Substitutions in a minibinder against a Conchiformibius head-tail adaptor protein

The binder covered a surface of the Conchiformibius head-tail adaptor protein formed by strands and neighboring loops, where arginine and lysine side chains lay around a tryptophan and nearby leucines. All structures and effects on binding described here were computed rather than measured.

Target sequence, possibly one domain of the protein: MEKTMLHAGNLSCRIEIHRQTESEDAAGATVQDWAVFLRLWASIHHVRQTGGVESIQAGKLAESPRLTVRVRFTEKINHGMRVHYRGERYNILTVQPDYLKREYTELLCEKTE

Starting sequence of the 66-residue binder: PPPPPPEEEEEEDEGLPPEALLLTEEDVIELAKAAGLTAEYDRIWDSGNARAYRRFRRRLARRLNA

Computed backbone of the complex, before any changes:
């Protein structure tokens, strides 16, 4: 039973896109902070790493900290932003909007820390 | 004799209908706002109910075609 195309089109997960903002403290100094920029529904898959033998033999499975995130087409997301999903933060490694069909934008994400 | 319909255990998650797929998330938010449905969108978002979200997108898309 394969649902590959239907699953890839299923935007059932909620994510937040965060971006840095600037503000001033009481002394007038610029501070950087993170704020929610977008709330998006997404299709999310963990990227399975087929790591080297060393990763397996260490007795700790190499957890894949990477997600493939697919959202409805948008050009508002860039590498300087972060994805927040289920309380975890992810850096955005690639942003691939489908400019031909304009149906989805795919993000490759990697968990921070 | 023909067996019962085969779909009983197959959860066909068909994703968004084609017309709802055309809407960006910005379009969804703007259409919800114009229709006075922002509170319903927020409630669906807070619940995480993806089925309700897909129905909501279809509802908005039909307004464009009606």
């Amino acid at each position: 039973m394969e649902k590959t195309m239907l699953h890839a089109g299923n935007l059932s997960c909620r994510i937040e896109i965060h971006r840095q903002t600037e503000s001033e403290d009481a002394a007038g100094a610029t501070v950087q902070d993170w704020a929610v920029f977008l709330r998006l529904w997404a299709s999310i898959h963990h990227v399975r790493q087929t790591g080297g033998v060393e990763s397996i033999q260490a007795g700790k499975l190499a957890e894949s900290p990477r997600l493939t995130v697919r959202v409805r087409f948008t050009e508002k997301i860039n590498h300087g932003m972060r994805v927040h999903y289920r309380g975890e933060r992810y850096n955005i490694l690639t942003v691939q909007p489908d400019y031909l069909k304009r149906e989805y934008t795919e993000l490759l994400c990697e968990k921070t820390e | 004799p023909p067996p019962p319909p085969p779909e009983e255990e197959e959860e066909e998650d068909e994703g968004l209908p084609p017309e709802a797929l055309l809407l960006t998330e910005e379009d969804v938010i703007e259409l919800a706002k114009a229709a006075g449905l922002t509170a319903e969108y927020d409630r669906i978002w807070d619940s995480g109910n993806a089925r309700a979200y897909r129905r909501f997108r279809r509802r908005l898309a039909r307004r464009l075609n009606a």

Initially, binder helices 3 to 5 faced target residues including R14, R39, L40, W41 and K76, while the backbone of binder residues 21 to 23 hydrogen-bonded to target R72. Each variant was built on and compared with the baseline, the best design up to that point. All substitutions refer to the binder.

P5E/E25D/D27E was predicted to strengthen binding and became the baseline. In helix 3, E25 had simply packed against target L40. The shorter D25 kept that contact, hydrogen-bonded to the backbone of target W41 and formed a salt bridge with target R72, although binder residues 21 to 23 lost their bonds to that arginine. Positions 5 and 27 made no steady contact, so the better-placed carboxylate was the likeliest source of the gain.

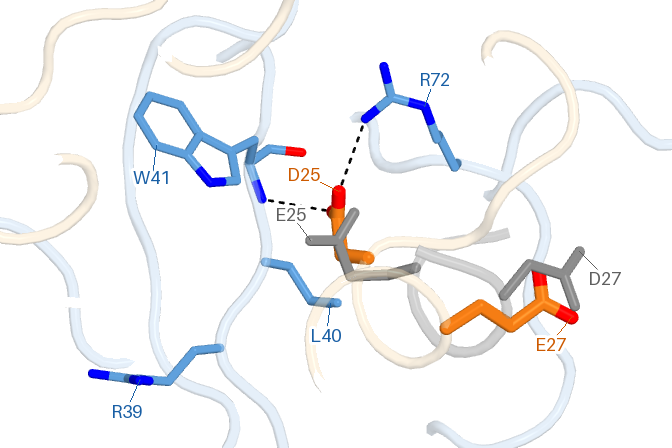
E25D and D27E near target R39, L40, W41 and R72, with old side chains in gray, new ones in orange and target residues in blue. The close-ups each come from a single predicted structure, whose polar contacts are dashed; some don't hold up in repeat predictions, and the text doesn't count them.

T24F/Y41R/I44L/R54H was disfavored by the calculation and was not kept. The larger loop residue F24 packed against target T74 and K76, and H54 reached target L11 and W41. However, the binder shifted, L44 lacked the contact I44 had made with target W41, and D25 lost its hydrogen bond and salt bridge. The new contacts apparently did not compensate.

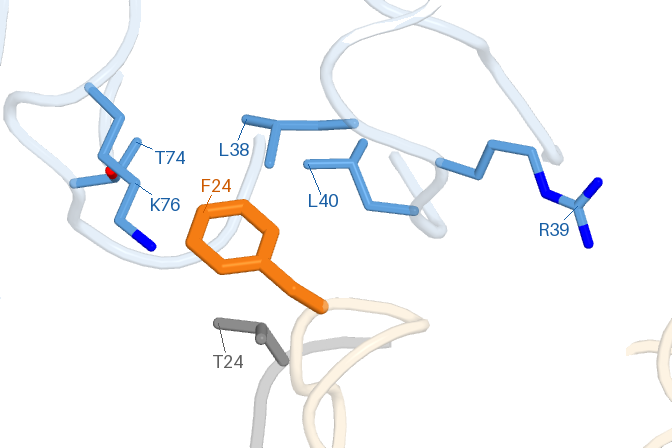
T24F near target L38, R39, L40, T74 and K76, with the old binder superimposed on the new pose.

With D25S/N49D/Y53T, predicted binding was much weaker, and no reliable complex was obtained. Serine lacks the charge with which D25 had paired with target R72, and threonine lacks the ring that Y53, in helix 5, had rested on target W41. Either loss could have been responsible.

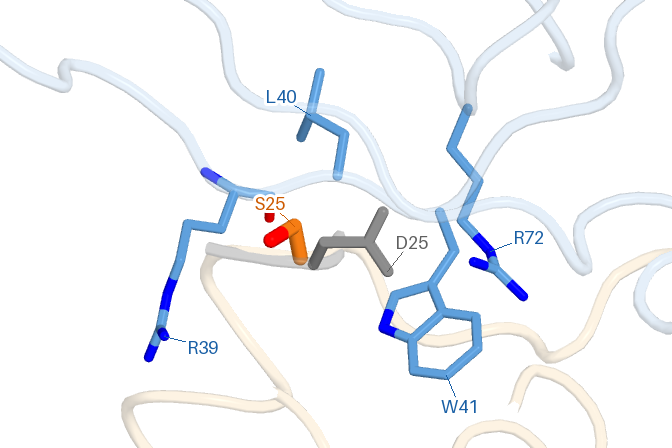
D25S overlaid on the earlier pose, beside target R39, L40, W41 and R72.

E10Y/L21K/E26N left predicted binding about the same, and the baseline stood. In helix 3, E26 had packed against target L38 and K76 and formed a salt bridge with the lysine, whereas neutral N26 only grazed them. K21 gained a backbone hydrogen bond to target R72. The salt bridge therefore seemed dispensable, unless that gain masked its loss.

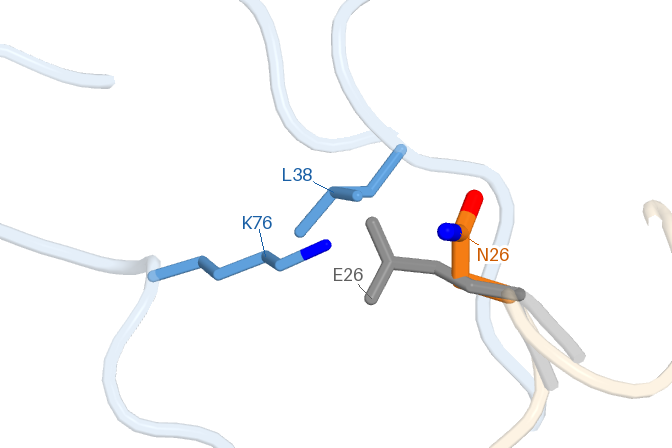
E26N beside target L38 and K76.

P18E/A35Q/D42E also had little effect on predicted binding and was set aside. Positions 18 and 35 lay outside the interface. At position 42 in helix 4, glutamate preserved the salt bridge to target R39, suggesting that the flexible arginine could accommodate either length of acid.

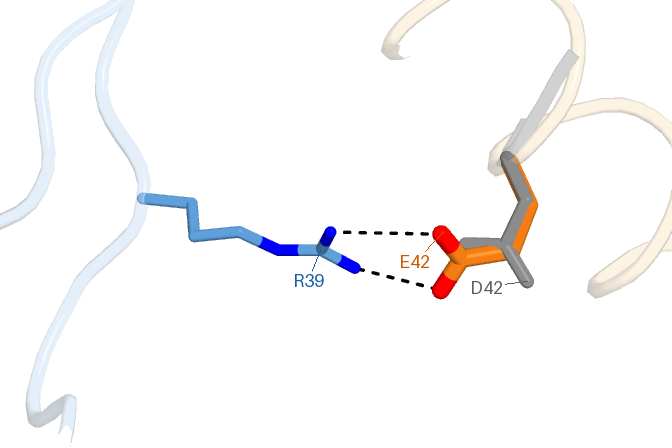
D42E beside target R39.

D13S/D25A/A50G was predicted to impair binding severely, leaving the binder without a dependable placement. Alanine could supply neither polar interaction of D25. Glycine removed the methyl group that A50 had set against target S12 and may also have destabilized helix 5, so position 25 was not the only candidate cause.

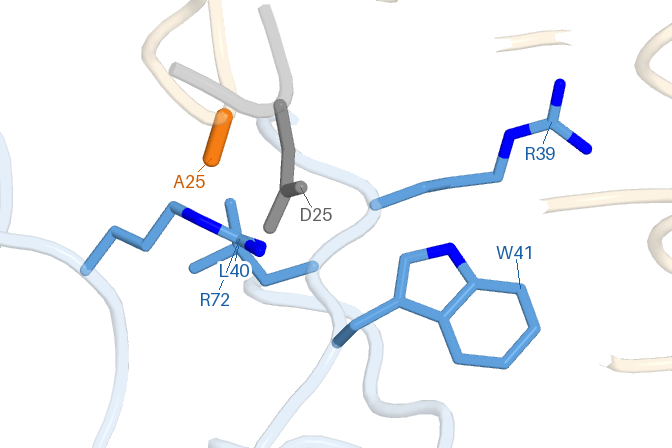
D25A overlaid on the earlier pose, beside target R39, L40, W41 and R72.

The calculation strongly disfavored E10D/E19A/W45K/N49D and gave no trustworthy pose. W45, in helix 4, had packed against target R14, R39, L40 and W41, while the other replaced residues had made little or no contact. Exchanging its broad ring for a positive charge between target arginines was the most plausible cause.

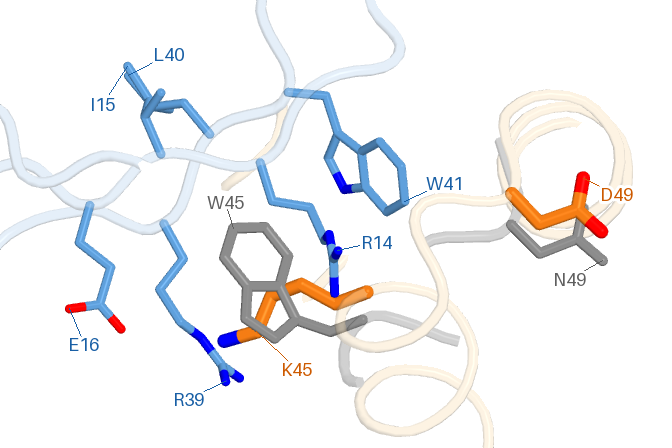
W45K and N49D overlaid on the earlier pose, with target R14, I15, E16, R39, L40 and W41.

E10F/E26K was predicted to weaken binding sharply, again without a credible complex. Position 10 had no steady target contact, whereas K26 put a positive charge where glutamate had paired with target K76. Since neutral asparagine had been tolerated, repulsion was a likelier explanation than loss of the salt bridge alone.

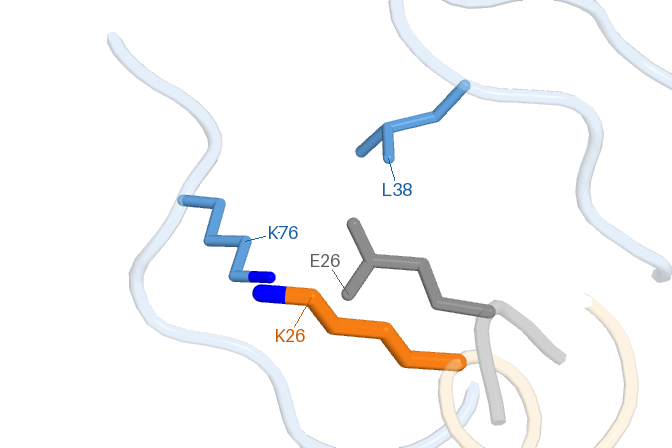
E26K overlaid on the earlier pose, beside target L38 and K76.

L22R/E26D/I29E/D42E was predicted to improve binding and was carried forward. I29, in helix 3, had made no steady contact, but E29 joined E42 in pairing with target R39. D26 retained the salt bridge to target K76, and D25 now packed against target W41 while I44 no longer did. The additional acid beside R39 probably helped, although it was not tested alone.

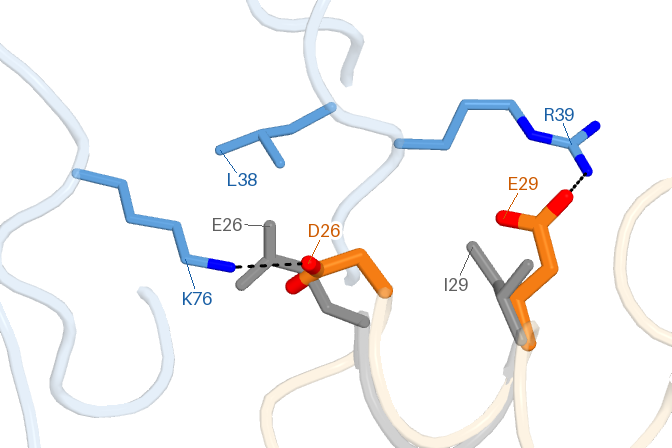
E26D and I29E with target L38, R39 and K76.

Predicted binding was far weaker for Y41Q/E42Q. Neutral Q42 could not maintain the salt bridge to target R39, and Q41 lost the tyrosine's marginal contact with that residue. The binder moved, and D25 lost its interactions with target W41 and R72. This pair of helix 4 residues may thus have helped position helix 3.

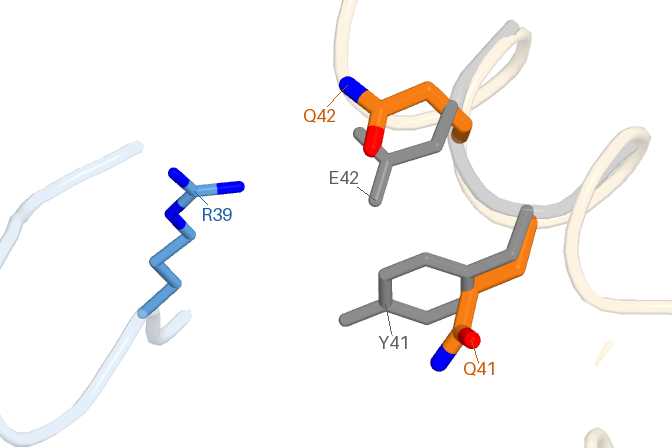
E42Q and Y41Q beside target R39.

D25P/S47A/R54H was strongly disfavored by the calculation. P25 still packed against target L40 but had no carboxylate for the W41 backbone or R72, and D26 lost contact with target L38. H54 formed hydrogen bonds to the backbone of target A8 and L11, which evidently did not offset the losses. The result again pointed to a need for an acid at position 25.

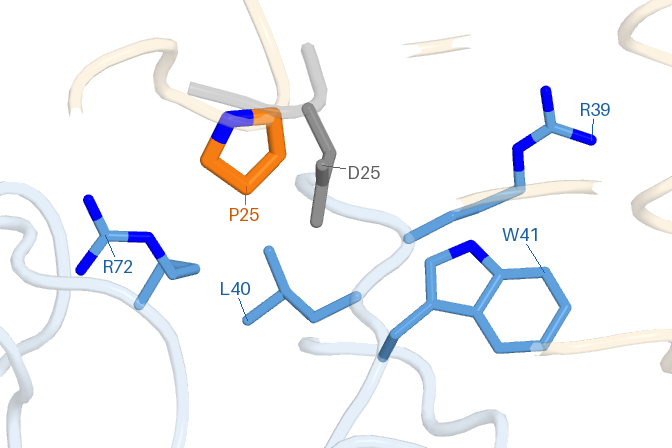
D25P with target R39, L40, W41 and R72.

L23M/D26P/A50I produced essentially no change in predicted binding and was not adopted. P26 gave up the salt bridge to target K76 but packed against target L38 and L40, so nonpolar contact may have replaced the ion pair. I50 met target S12 and W41 as alanine had, indicating room for a larger side chain.

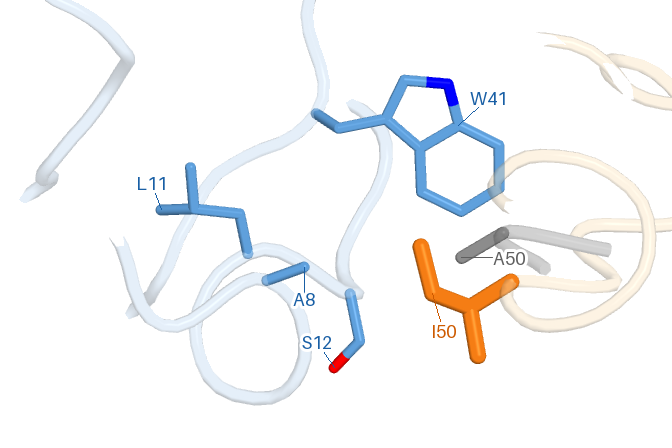
A50I with target A8, L11, S12 and W41.

T24A/A61L was favored by the calculation and became the baseline. T24 had only brushed target F73, and A24 lay similarly lightly against target R72, F73 and T74. L61 made no steady target contact. Binder R22 gained a hydrogen bond to the backbone of target R102, so a small adjustment around the loop may have contributed.

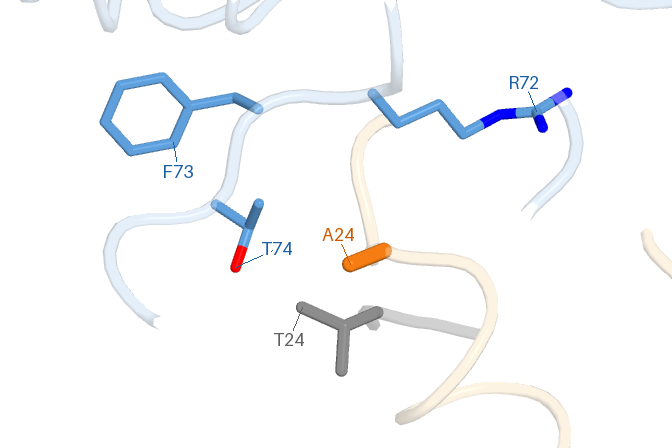
T24A beside target R72, F73 and T74.

Predicted binding was stronger with A20L/D46K/A66Q, which was retained in turn. Positions 20 and 66 lay outside the interface. Residue 46, in helix 4, hydrogen-bonded to target R14 through its backbone, and that bond survived the charge reversal. The contacts did not explain the gain.

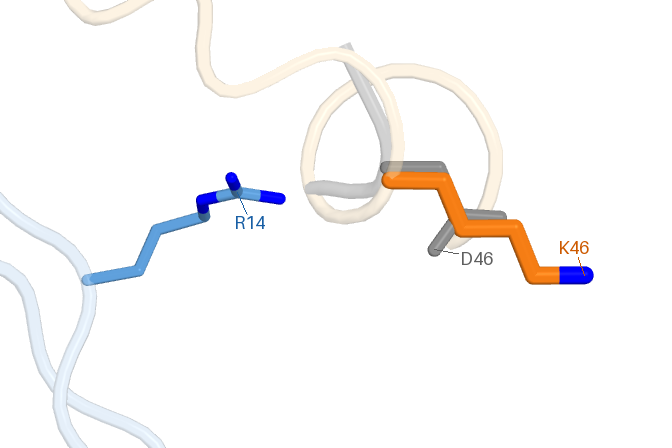
D46K beside target R14.

E9T/D26A/K46F/R57M was predicted to weaken binding greatly. A26 lost the contact with target L38 and the salt bridge to K76, while F46 packed against target R39 and M57 removed a positive charge near target R72. The binder shifted, gaining contacts through residues 20 and 21 but pulling D25 away from target L40 and W41. That displacement may have outweighed the local gains, though no single substitution could be blamed.

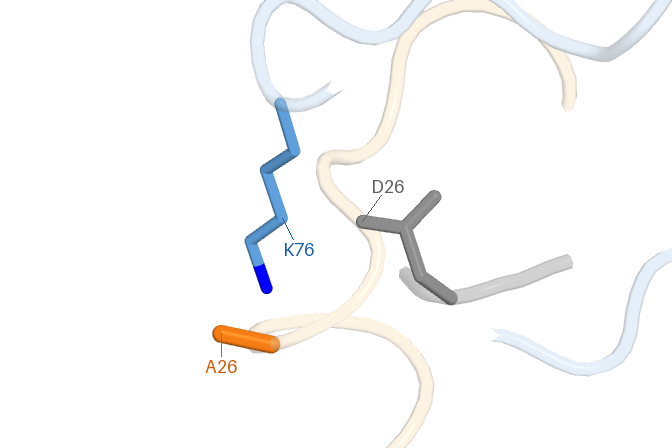
D26A near target K76, with the old binder superimposed on the new pose.

P6A/E10D/E12D/L23I was roughly neutral in the calculation, and the baseline stayed. In helix 1, the shorter D12 lost faint contacts with target L6 and A8, and I23 remained at the fringe of target R72. Positions 6 and 10 made no steady contact, consistent with a minor role for this end of the binder.

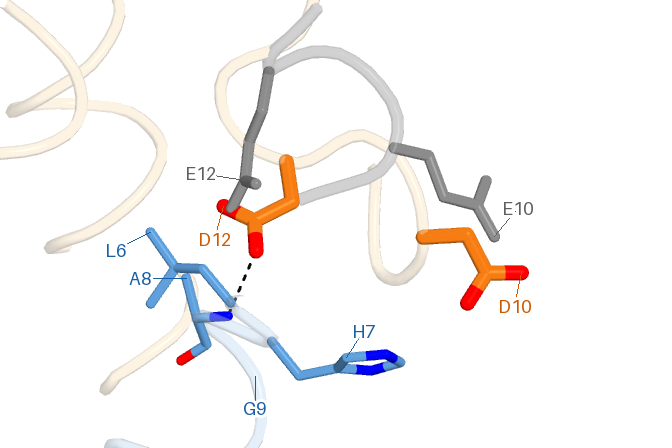
E12D and E10D near target L6, H7, A8 and G9, with the old binder superimposed on the new pose.

For E9I/E29Y/Y41N/W45T, predicted binding was much weaker and the placement was unreliable. Threonine was too small to cover the target surface that W45 had spanned from R14 to W41, and tyrosine could not reproduce the salt bridge from E29 to target R39. Both changes probably contributed.

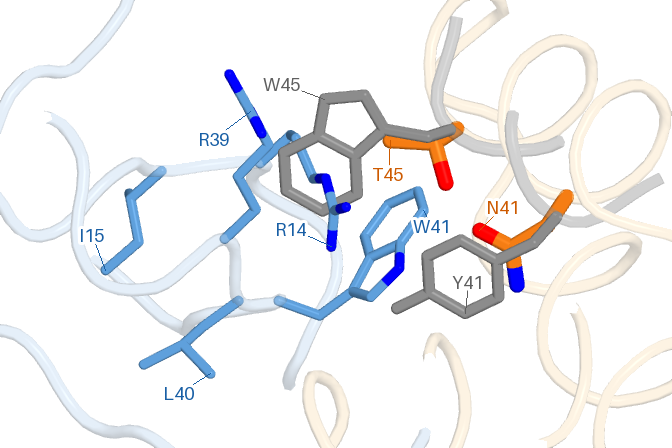
W45T and Y41N with target R14, I15, R39, L40 and W41.

R22Y/E29K/Y41F/R54Y was predicted to impair binding. K29 replaced the salt bridge to target R39 with a close approach of like charges, the most evident liability. Y22 packed against target E103 instead of R102, and Y54 engaged target L11 where R54 had met A8. Those contacts were apparently insufficient to compensate.

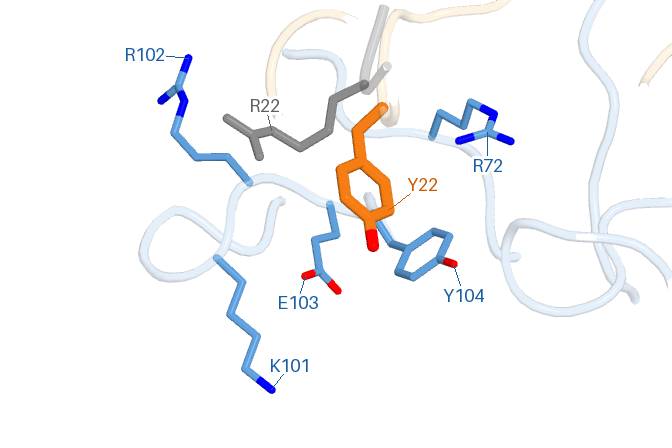
R22Y with target R72, K101, R102, E103 and Y104.

E7Q/L23Q/E29I was heavily disfavored by the calculation. Q7 made no steady contact and Q23 remained peripheral, so the clearest change was loss of the salt bridge from position 29 to target R39. Earlier baselines had tolerated isoleucine there, suggesting that the design had since come to depend on the acid, or that the other substitutions also mattered.

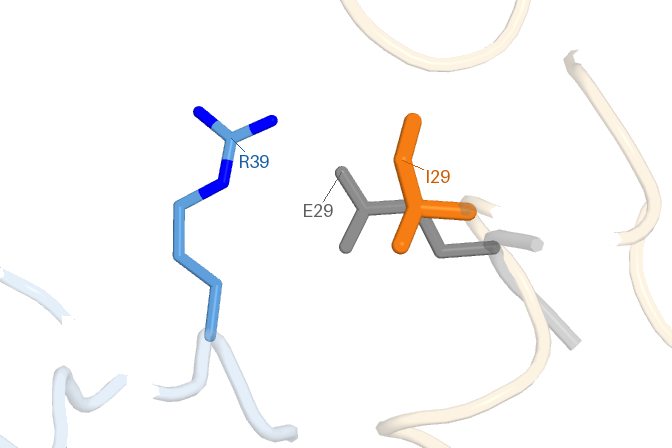
E29I beside target R39.

The best design overall was the baseline established by A20L/D46K/A66Q, which also carried P5E/E25D/D27E, L22R/E26D/I29E/D42E and T24A/A61L. Its interface was modelled with confidence, and its predicted binding was far stronger than that of the starting design.

Final sequence: PPPPEPEEEEEEDEGLPPELLRLADDEVEELAKAAGLTAEYERIWKSGNARAYRRFRRRLLRRLNQ

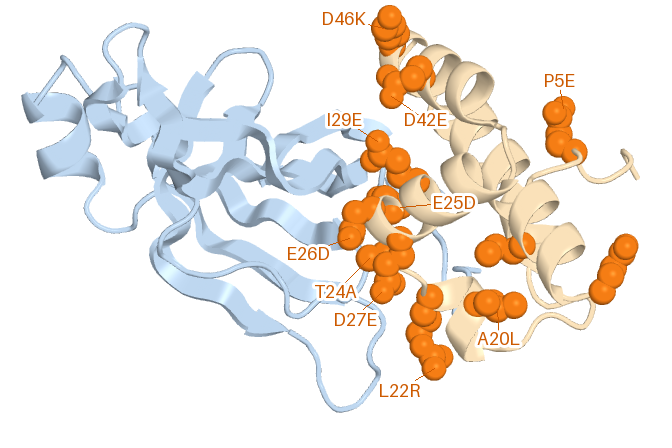
The final complex, with the target in pale blue, the binder in pale orange and side chains that differ from the start as orange spheres.

Overall, the predictions favored a binder that placed aromatic side chains on the target's central patch and acids against the surrounding basic residues. Binder W45 supplied a broad ring across target R14, R39, L40 and W41, with Y53 and a nonpolar residue at position 50 also covering W41. Aspartate was preferred at position 25, where it reached both the target's W41 backbone and R72. Glutamate at position 29 and either acid at position 42 suited target R39. Position 26 was more permissive, accepting acids, asparagine or proline near target L38 and K76, and the bond from position 46 to target R14 required no particular side chain.

The predictions argued against removing the carboxylate at position 25, replacing W45 with a small or charged residue, neutralizing the partners of target R39, or placing lysine at position 26 or 29. Added peripheral contacts did not rescue variants in which D25 was displaced. Because every variant combined substitutions, these preferences were inferences, best supported at positions where several variants agreed.